Side-chain replacements in an antibody against CbpM

The target is the chaperone modulatory protein CbpM from Paracoccaceae, or possibly one domain of it: MASLEMSRIRAGVWEGVVTAEGSQPPQLEVVHLERVLPGLEITATEDGRWQLRQPIPPEVLGDGVQTLVLRAGDAVLGDVAILAGQALDEDLRAEIALLRAELDLLKAAFRRHCAETVKASSD

The starting antibody Fv, numbered sequentially along each chain, is: VH: EVQLVQSGAEVKKPGESLKISCKGSGYTFTDYSIHWVRQAPGQRLEWMGSIEVRDGELAYNQKFKDRFVFSLDTSVSTAYLQISSLKAEDTAVYYCARALLDVAHYWGQGTTVTVSS VL: DIQMTQSPSSVSASVGDRVTITCSASQGIGSYLNWYQQKPGKAPKLLIYHASKLQSGVPSRFSGSGSGTDFTLTISSLQPEDFATYYCQYAYGDQQTFGGGTKLEIK

A model of the two together, with the target as the first chain:
Amino acid sequence: MASLEMSRIRAGVWEGVVTAEGSQPPQLEVVHLERVLPGLEITATEDGRWQLRQPIPPEVLGDGVQTLVLRAGDAVLGDVAILAGQALDEDLRAEIALLRAELDLLKAAFRRHCAETVKASSD
Amino acid sequence: EVQLVQSGAEVKKPGESLKISCKGSGYTFTDYSIHWVRQAPGQRLEWMGSIEVRDGELAYNQKFKDRFVFSLDTSVSTAYLQISSLKAEDTAVYYCARALLDVAHYWGQGTTVTVSS
Amino acid sequence: DIQMTQSPSSVSASVGDRVTITCSASQGIGSYLNWYQQKPGKAPKLLIYHASKLQSGVPSRFSGSGSGTDFTLTISSLQPEDFATYYCQYAYGDQQTFGGGTKLEIK
């Protein structure tokens, strides 16, 4: 069965490594608010594992905690919580790496927004 | 077979420049990042930064953002580290490494740089 | 900036011994910690990634544990080829820091 080994957010992309039995790419989807997000890429690595890359649309960066869920059919393999619009208070010191990831996501979203307003949209 | 082959040792004087190459083979160059790590004699490993080959996105350790430039030539699957205005403290072995999600599975053999008057 | 403190700085041990090396982060880093082995004149070799996952081809006598701030590399029964310097690394995005290293020497 498929298993999410690790993941990160970089430059507005949720990247992960998935292990799965067999030689065919696992059938995966990333879901936000029960909607399947477009643009998921799955690439074989040399170790018989699969890299996934899910672009995070700017509209996911709304107020509060936003959750992306990685699924294989009905099985949840993992999730990531995005806290772009929520003020951080009290006892979050241990999550500095997550705060850094949220800032990188926000910077990437702003860069994409600026690029989209200059270039023709090609969704 | 995944390999990273770096350019040969350099002996330089302070104020000069150099460019270290790191050629990847045996894999799809654009699917991974290239990290640069240096190690001065007898010292710990020091992360200098990285370049995401897919989109050219850079991440520099703040210590190295001044005189150190990472670049790519994807047509020949090669990453470069350029160092300008060399100082004696730049004497070190410089490694490139191929990484996936900040995990460096494959390393070049290292390039020894000696900067002396 | 996140600092990584390794302990001990050196350890002297015999073949067959169990050795434990620790690595502490100045603040919580989740499980974004790698362990490397380096022999003199050679590039580092990845042993453990994401705190506890064993890299392919690395002997099972190596194991990693921990999360948050405190991490441990354990070698359950030393072999002659294990005498080297060991580094931990916090690695997430543009904040990546190696520990000071632990030199493991033959007794």

Nothing here is measured: all structures and effects on binding are computed predictions.

Step 1. The first replacement is H:Gly26 to Ala, in CDR-H1 (H: and L: mark the antibody's heavy and light chains, and unprefixed residues are the target's). The glycine has no lasting contact with the target. Seemingly, the variant's predicted affinity is about the same as that of its parent, the best design so far. Alanine does not engage the target either, although a salt bridge from H:Glu52 to Arg10 disappears. The parent stays.

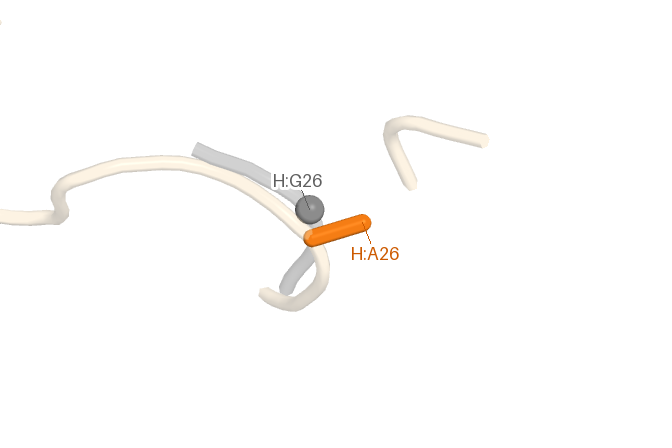
H:Gly26 to Ala, with no target residue near enough to draw; close-ups show the old side chain in gray, the new in orange and target residues in blue. Each close-up shows one of several predicted models, with close polar atoms joined by dashes; the text follows the consensus of the predictions, so the two can differ.

Step 2. H:Glu57 to Trp is paired with H:Leu101 to His. The glutamate, in CDR-H2, grazes Arg10, while the leucine, in CDR-H3, lies against Met6, Ser7, Arg8, Glu15, Gly16 and Val17. The way I see it, the pair is a large predicted loss for binding. No reliable complex emerges. Polar histidine may fit the leucine's site badly, but the bulky tryptophan could also be responsible.

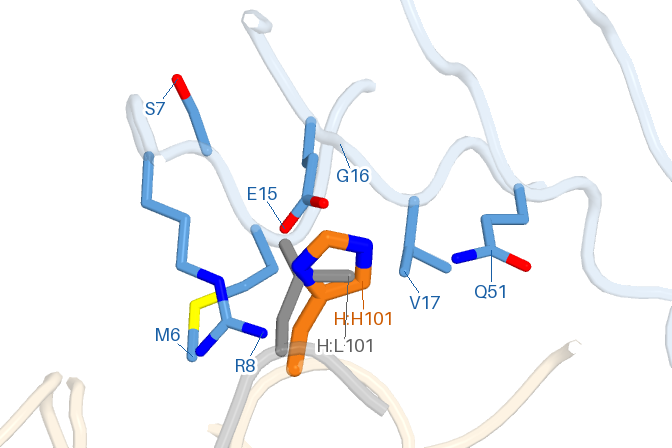
H:Leu101 to His, with target residues including Met6, Arg8, Glu15 and Val17.

Step 3. L:Gly93 to Ile changes a CDR-L3 residue that has no persistent target contact. If this replacement is made, binding is predicted to be better. Isoleucine rests against Arg10. An arginine has a hydrocarbon stem below its charged tip, and covering that stem probably adds nonpolar contact that glycine cannot offer. This variant becomes the parent.

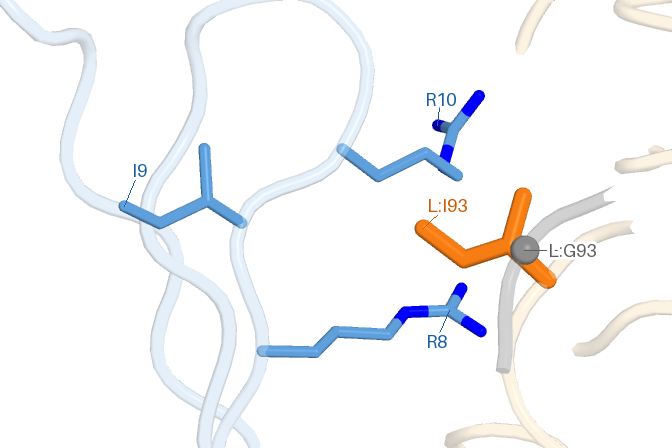
L:Gly93 to Ile, with the target's Arg8, Ile9 and Arg10.

Step 4. H:Arg54 to Tyr comes with H:Leu101 to Asp. The CDR-H2 arginine leans on Arg53 despite their shared positive charge, and the leucine covers the strand segments Met6 to Arg8 and Glu15 to Val17. For this variant, the computed strength of binding shrinks sharply. Its placement on the target is uncertain. Burying an aspartate near Glu15 is plausibly costly, though the two replacements cannot be judged separately.

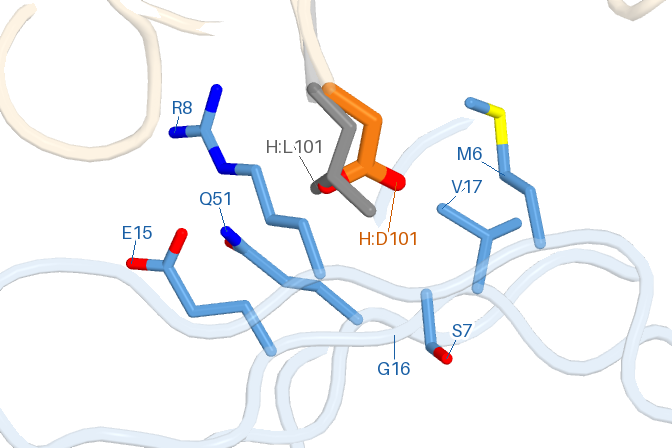
H:Leu101 to Asp, shown with the target's Met6 to Arg8, Glu15 to Val17 and Gln51.

Step 5. H:Asp102 to Leu is combined with L:His50 to Thr. The CDR-H3 aspartate forms a salt bridge with Arg8, and the CDR-L2 histidine sits against Met6. Seemingly, predicted affinity is far lower than the parent's. There is no dependable structure to inspect. Leucine cannot pair with a charge and threonine offers less surface than a histidine ring, so either could contribute.

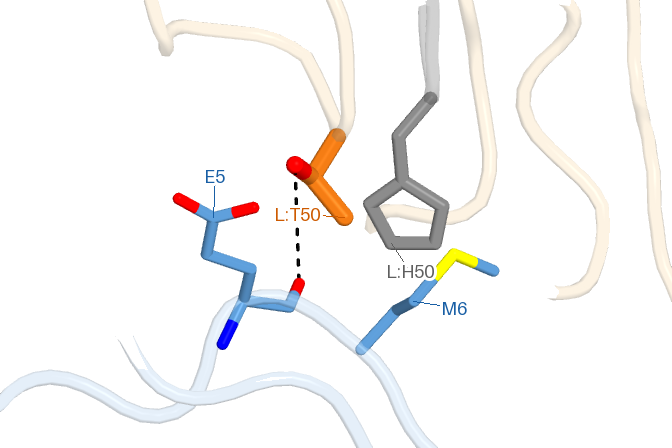
L:His50 to Thr, beside the target's Glu5 and Met6.

Step 6. Two neighbors in CDR-L2 change, L:Gln55 to Glu and L:Ser56 to Lys. The glutamine only brushes Arg49, and the serine has no regular contact. The way I see it, the pair is a predicted gain for binding. The glutamate forms a salt bridge with Arg49 and the lysine lightly touches Asp47 and Arg49, while L:Tyr49 loses its hydrogen bond and packing with Glu5. The new charge pair is a likely explanation, but neither replacement is tested alone. Both pass into the new parent.

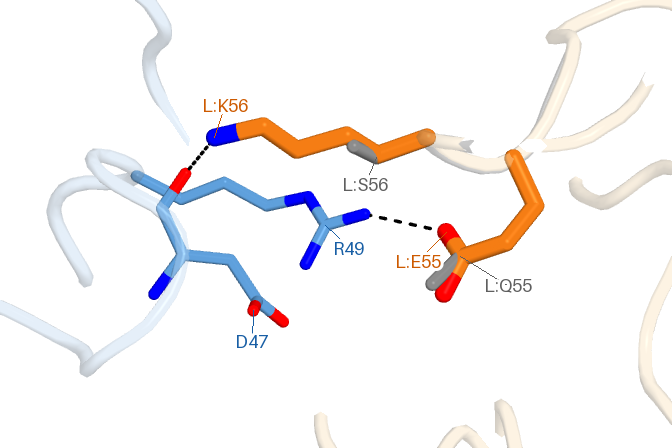
L:Gln55 to Glu and L:Ser56 to Lys, with the target's Asp47 and Arg49.

Step 7. H:Asp102 to Tyr replaces the acid that pairs with Arg8. If this change is made, binding is expected to be poorer. The ring lies against Met6 and Arg8, and the antibody shifts. Hydrogen bonds form from the H:Asp31 backbone to Gln51 and from L:Tyr49 to Glu5, and H:Glu57 pairs with Arg10. However, H:Tyr32 loses its hydrogen bond to Glu46, L:Tyr32 loses its bond to the Ser7 backbone, and L:Ile93 leaves Arg10. The new contacts apparently do not repay the lost salt bridge and the disturbed fit.

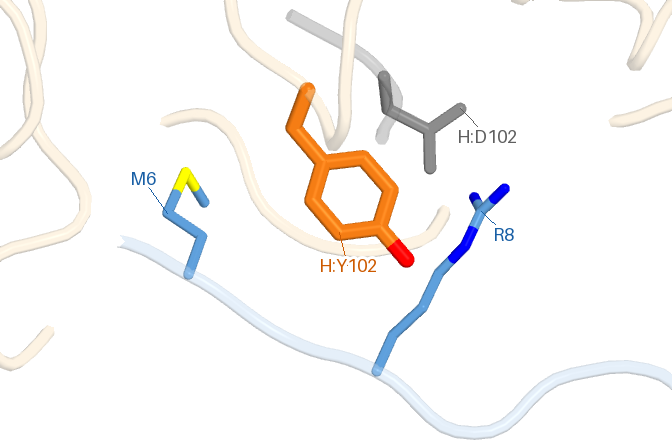
H:Asp102 to Tyr, with the target's Met6 and Arg8.

Step 8. H:Leu101 to Phe is made together with L:Lys56 to Ser. The leucine nestles against the strands carrying Met6 and Val17, whereas the lysine just reaches Asp47 and Arg49. For this variant, the modelled strength of binding falls steeply. No trustworthy arrangement is found. Serine at L:56 was compatible with a well-defined complex in earlier parents, so suspicion falls on the phenylalanine, though this step cannot settle the matter.

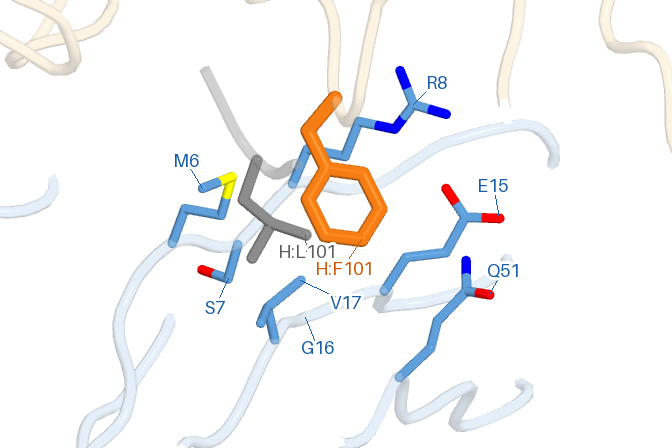
H:Leu101 to Phe, among target residues including Met6, Arg8, Gly16 and Val17.

Step 9. H:Asp55 to Ser accompanies L:Asp94 to Gly. The first aspartate, in CDR-H2, makes a salt bridge with Arg10, and the second, in CDR-L3, has no stable target contact. Seemingly, the variant's computed affinity is much lower than the parent's. The complex is too uncertain to read. Arg10 may miss its charge partner, or glycine may loosen CDR-L3, or both.

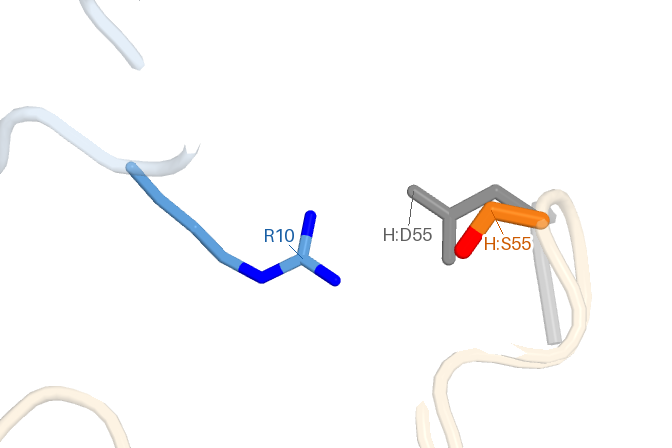
H:Asp55 to Ser, next to the target's Arg10.

Step 10. H:Glu52 to Tyr alters a CDR-H2 residue that pairs with Arg8 and lies against Arg10. The way I see it, this is a gain for binding in the prediction. Tyrosine keeps the packing on Arg10 and gives up the salt bridge. Elsewhere, the H:Asp31 backbone bonds to Gln51, L:Tyr32 settles against Met6, and H:Tyr32 loses its hydrogen bond to Glu46. An aromatic face suits arginine well, and Arg8 still has H:Asp102, which may make this acid dispensable. The variant is the new parent.

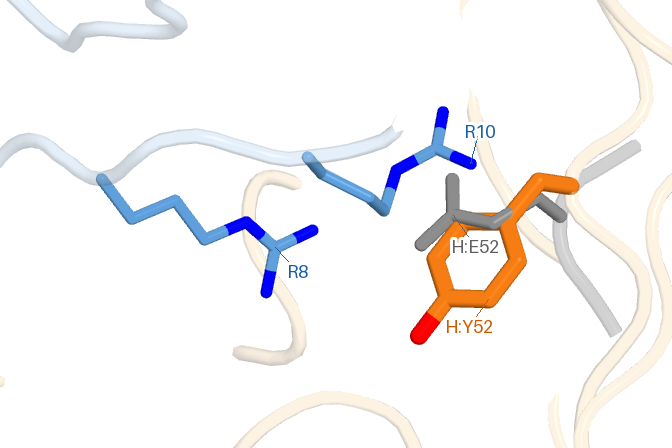
H:Glu52 to Tyr, with the target's Arg8 and Arg10.

Step 11. H:Tyr52 to Lys exchanges the ring that now rests on Arg10. If this replacement is made, binding is predicted to be far poorer. The antibody has no well-defined position on the target. Both glutamate and tyrosine can sit beside arginines, whereas lysine is probably repelled by Arg8 and Arg10.

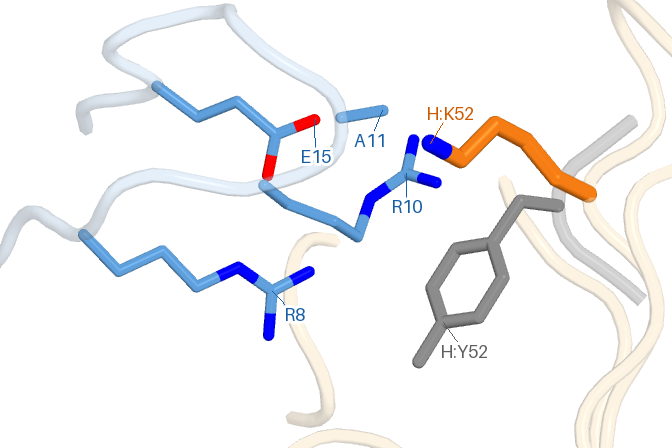
H:Tyr52 to Lys, near the target's Arg8, Arg10, Ala11 and Glu15.

Step 12. H:Tyr106 to Met changes a residue at the end of CDR-H3 that skims Glu46. For this variant, the predicted strength of binding persists at about the parent's level. Methionine makes no lasting target contact, and H:Leu100 loses its packing on Val17. The ring evidently contributes little at this edge of the interface. The parent keeps its tyrosine.

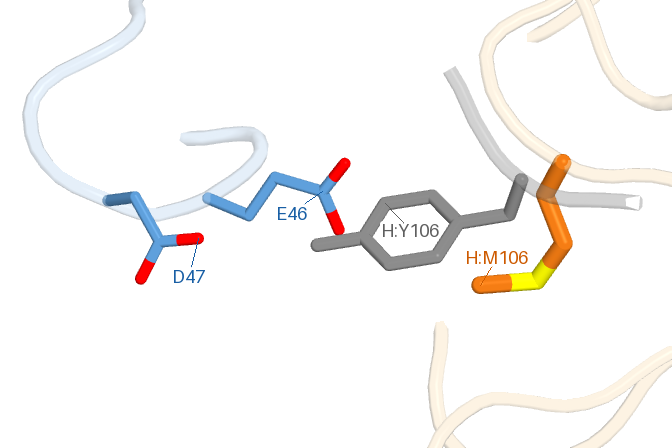
H:Tyr106 to Met, with the target's Glu46 and Asp47.

Step 13. H:Asp102 to Leu is paired with L:Tyr32 to His. The aspartate bridges to Arg8, while the CDR-L1 tyrosine presses on Met6 and hydrogen-bonds to the Ser7 backbone. Seemingly, modelled affinity is far below the parent's. No credible complex results. Every variant lacking H:Asp102 has fared worse, which points to its salt bridge, but the shorter histidine may also fail to reach Ser7.

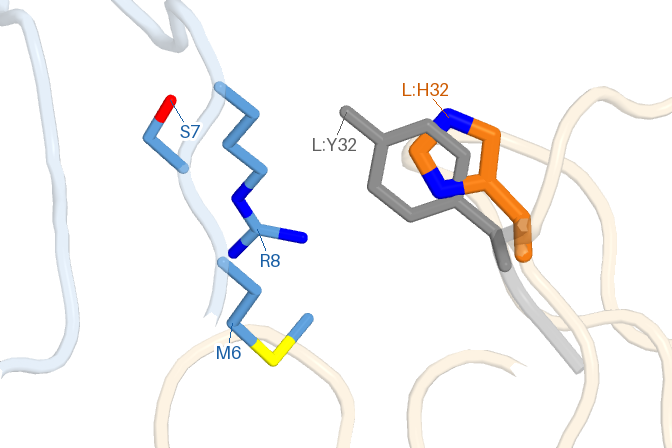
L:Tyr32 to His, alongside the target's Met6, Ser7 and Arg8.

Step 14. L:Tyr49 to His affects a framework residue just before CDR-L2, now in only light contact with Glu5, Met6 and Arg49. The way I see it, this is a large computed loss for binding. The variant cannot be placed with confidence. Such faint contacts do not explain the result; perhaps the tyrosine supports the neighboring loops.

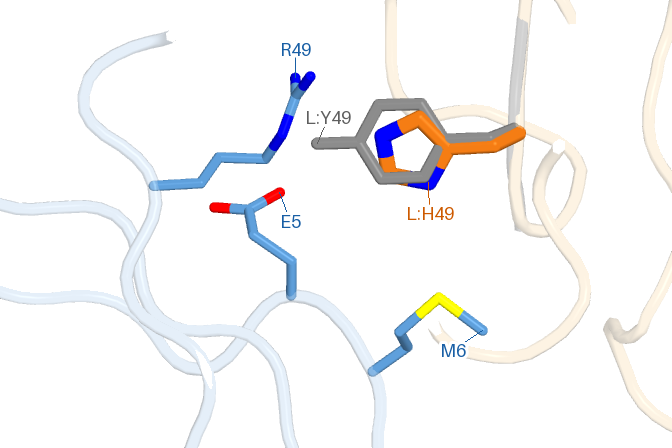
L:Tyr49 to His, with the target's Glu5, Met6 and Arg49.

Step 15. L:Gln95 to Ser shortens a CDR-L3 side chain with no consistent target contact. If this replacement is made, binding is expected to be comparable. Serine does not engage the target either, and one polar group presumably serves as well as the other. The parent is unchanged.

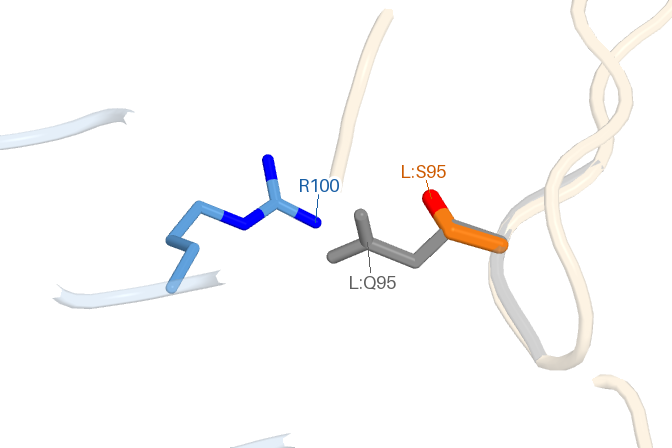
L:Gln95 to Ser, with the target's Arg100.

Step 16. H:Ala99 to Gly removes a methyl group near the start of CDR-H3, where the alanine has no sustained target contact. For this variant, the predicted strength of binding shrinks greatly. Glycine makes no contact either, but the antibody moves. H:Tyr52 gains packing on Arg53 as H:Arg54 loses it, H:Leu101 slips off Ser7, and L:Tyr32 leaves Met6. The alanine probably helps hold the loop in shape, which flexible glycine does less well.

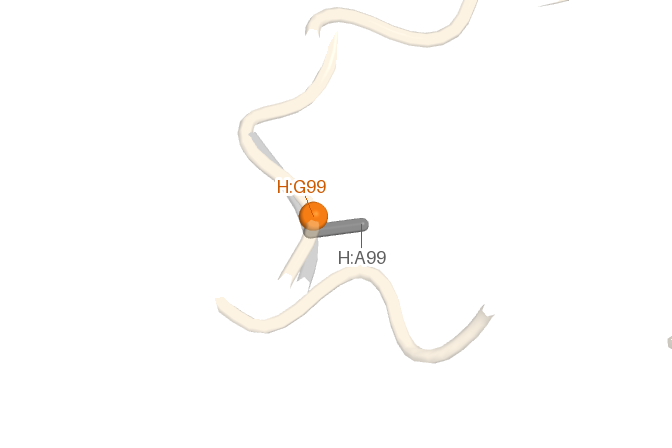
H:Ala99 to Gly, with no target residue near enough to draw.

Step 17. H:Leu101 to Phe is made alone, at the leucine that covers Met6 to Arg8 and Glu15 to Val17. Seemingly, the variant's predicted affinity is far lower than the parent's. No convincing complex is obtained, so phenylalanine by itself could account for step 8. Being hydrophobic is apparently insufficient here, and the site probably needs leucine's size and branched shape.

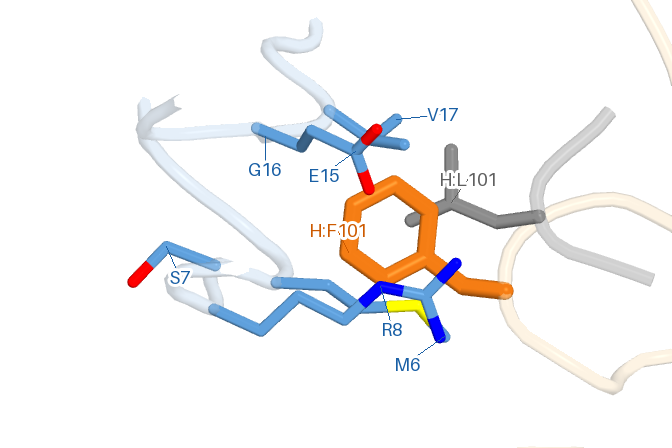
H:Leu101 to Phe, with the target's Met6 to Arg8 and Glu15 to Val17.

The best design overall is the parent from step 10, which carries H:Glu52 to Tyr, L:Gln55 to Glu, L:Ser56 to Lys and L:Gly93 to Ile. It is predicted to bind far better than the starting antibody, through a confidently modelled interface.

Its sequences are: VH: EVQLVQSGAEVKKPGESLKISCKGSGYTFTDYSIHWVRQAPGQRLEWMGSIYVRDGELAYNQKFKDRFVFSLDTSVSTAYLQISSLKAEDTAVYYCARALLDVAHYWGQGTTVTVSS VL: DIQMTQSPSSVSASVGDRVTITCSASQGIGSYLNWYQQKPGKAPKLLIYHASKLEKGVPSRFSGSGSGTDFTLTISSLQPEDFATYYCQYAYIDQQTFGGGTKLEIK

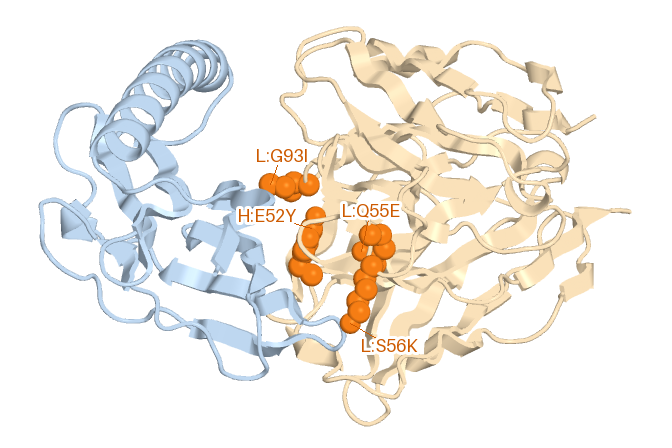
The final complex, with the target in pale blue, the antibody in pale orange and the side chains that differ from the start as orange spheres.

Against this target, the predictions favor a close nonpolar fit on the strands that carry Met6 and Val17. Leucine at H:101 is central, with H:Leu100 on Val17 and Gln51, and with H:Val103, L:Tyr32 and L:His50 around Met6.

They also favor giving the target's arginines both a charge partner and a surface to lie on. Arg8 pairs with H:Asp102 and is covered by L:Tyr92 and L:Ile93. Arg10 pairs with H:Asp55 and is covered by H:Tyr52 and L:Ile93. Further out, L:Glu55, introduced together with L:Lys56, pairs with Arg49. The target's Glu5, Glu41 and Glu46 meet the basic side chains L:Lys53, H:Arg54 and H:Arg98, respectively, though none of these is tested alone.

The predictions argue against phenylalanine at H:101 and, less firmly because other replacements came with them, histidine or aspartate there. They also disfavor losing the acid at H:102 or putting a positive charge at H:52. H:Ala99 and L:Tyr49 are best kept despite having little or no direct contact, while the replacements tried at H:26, H:106 and L:95 make little predicted difference.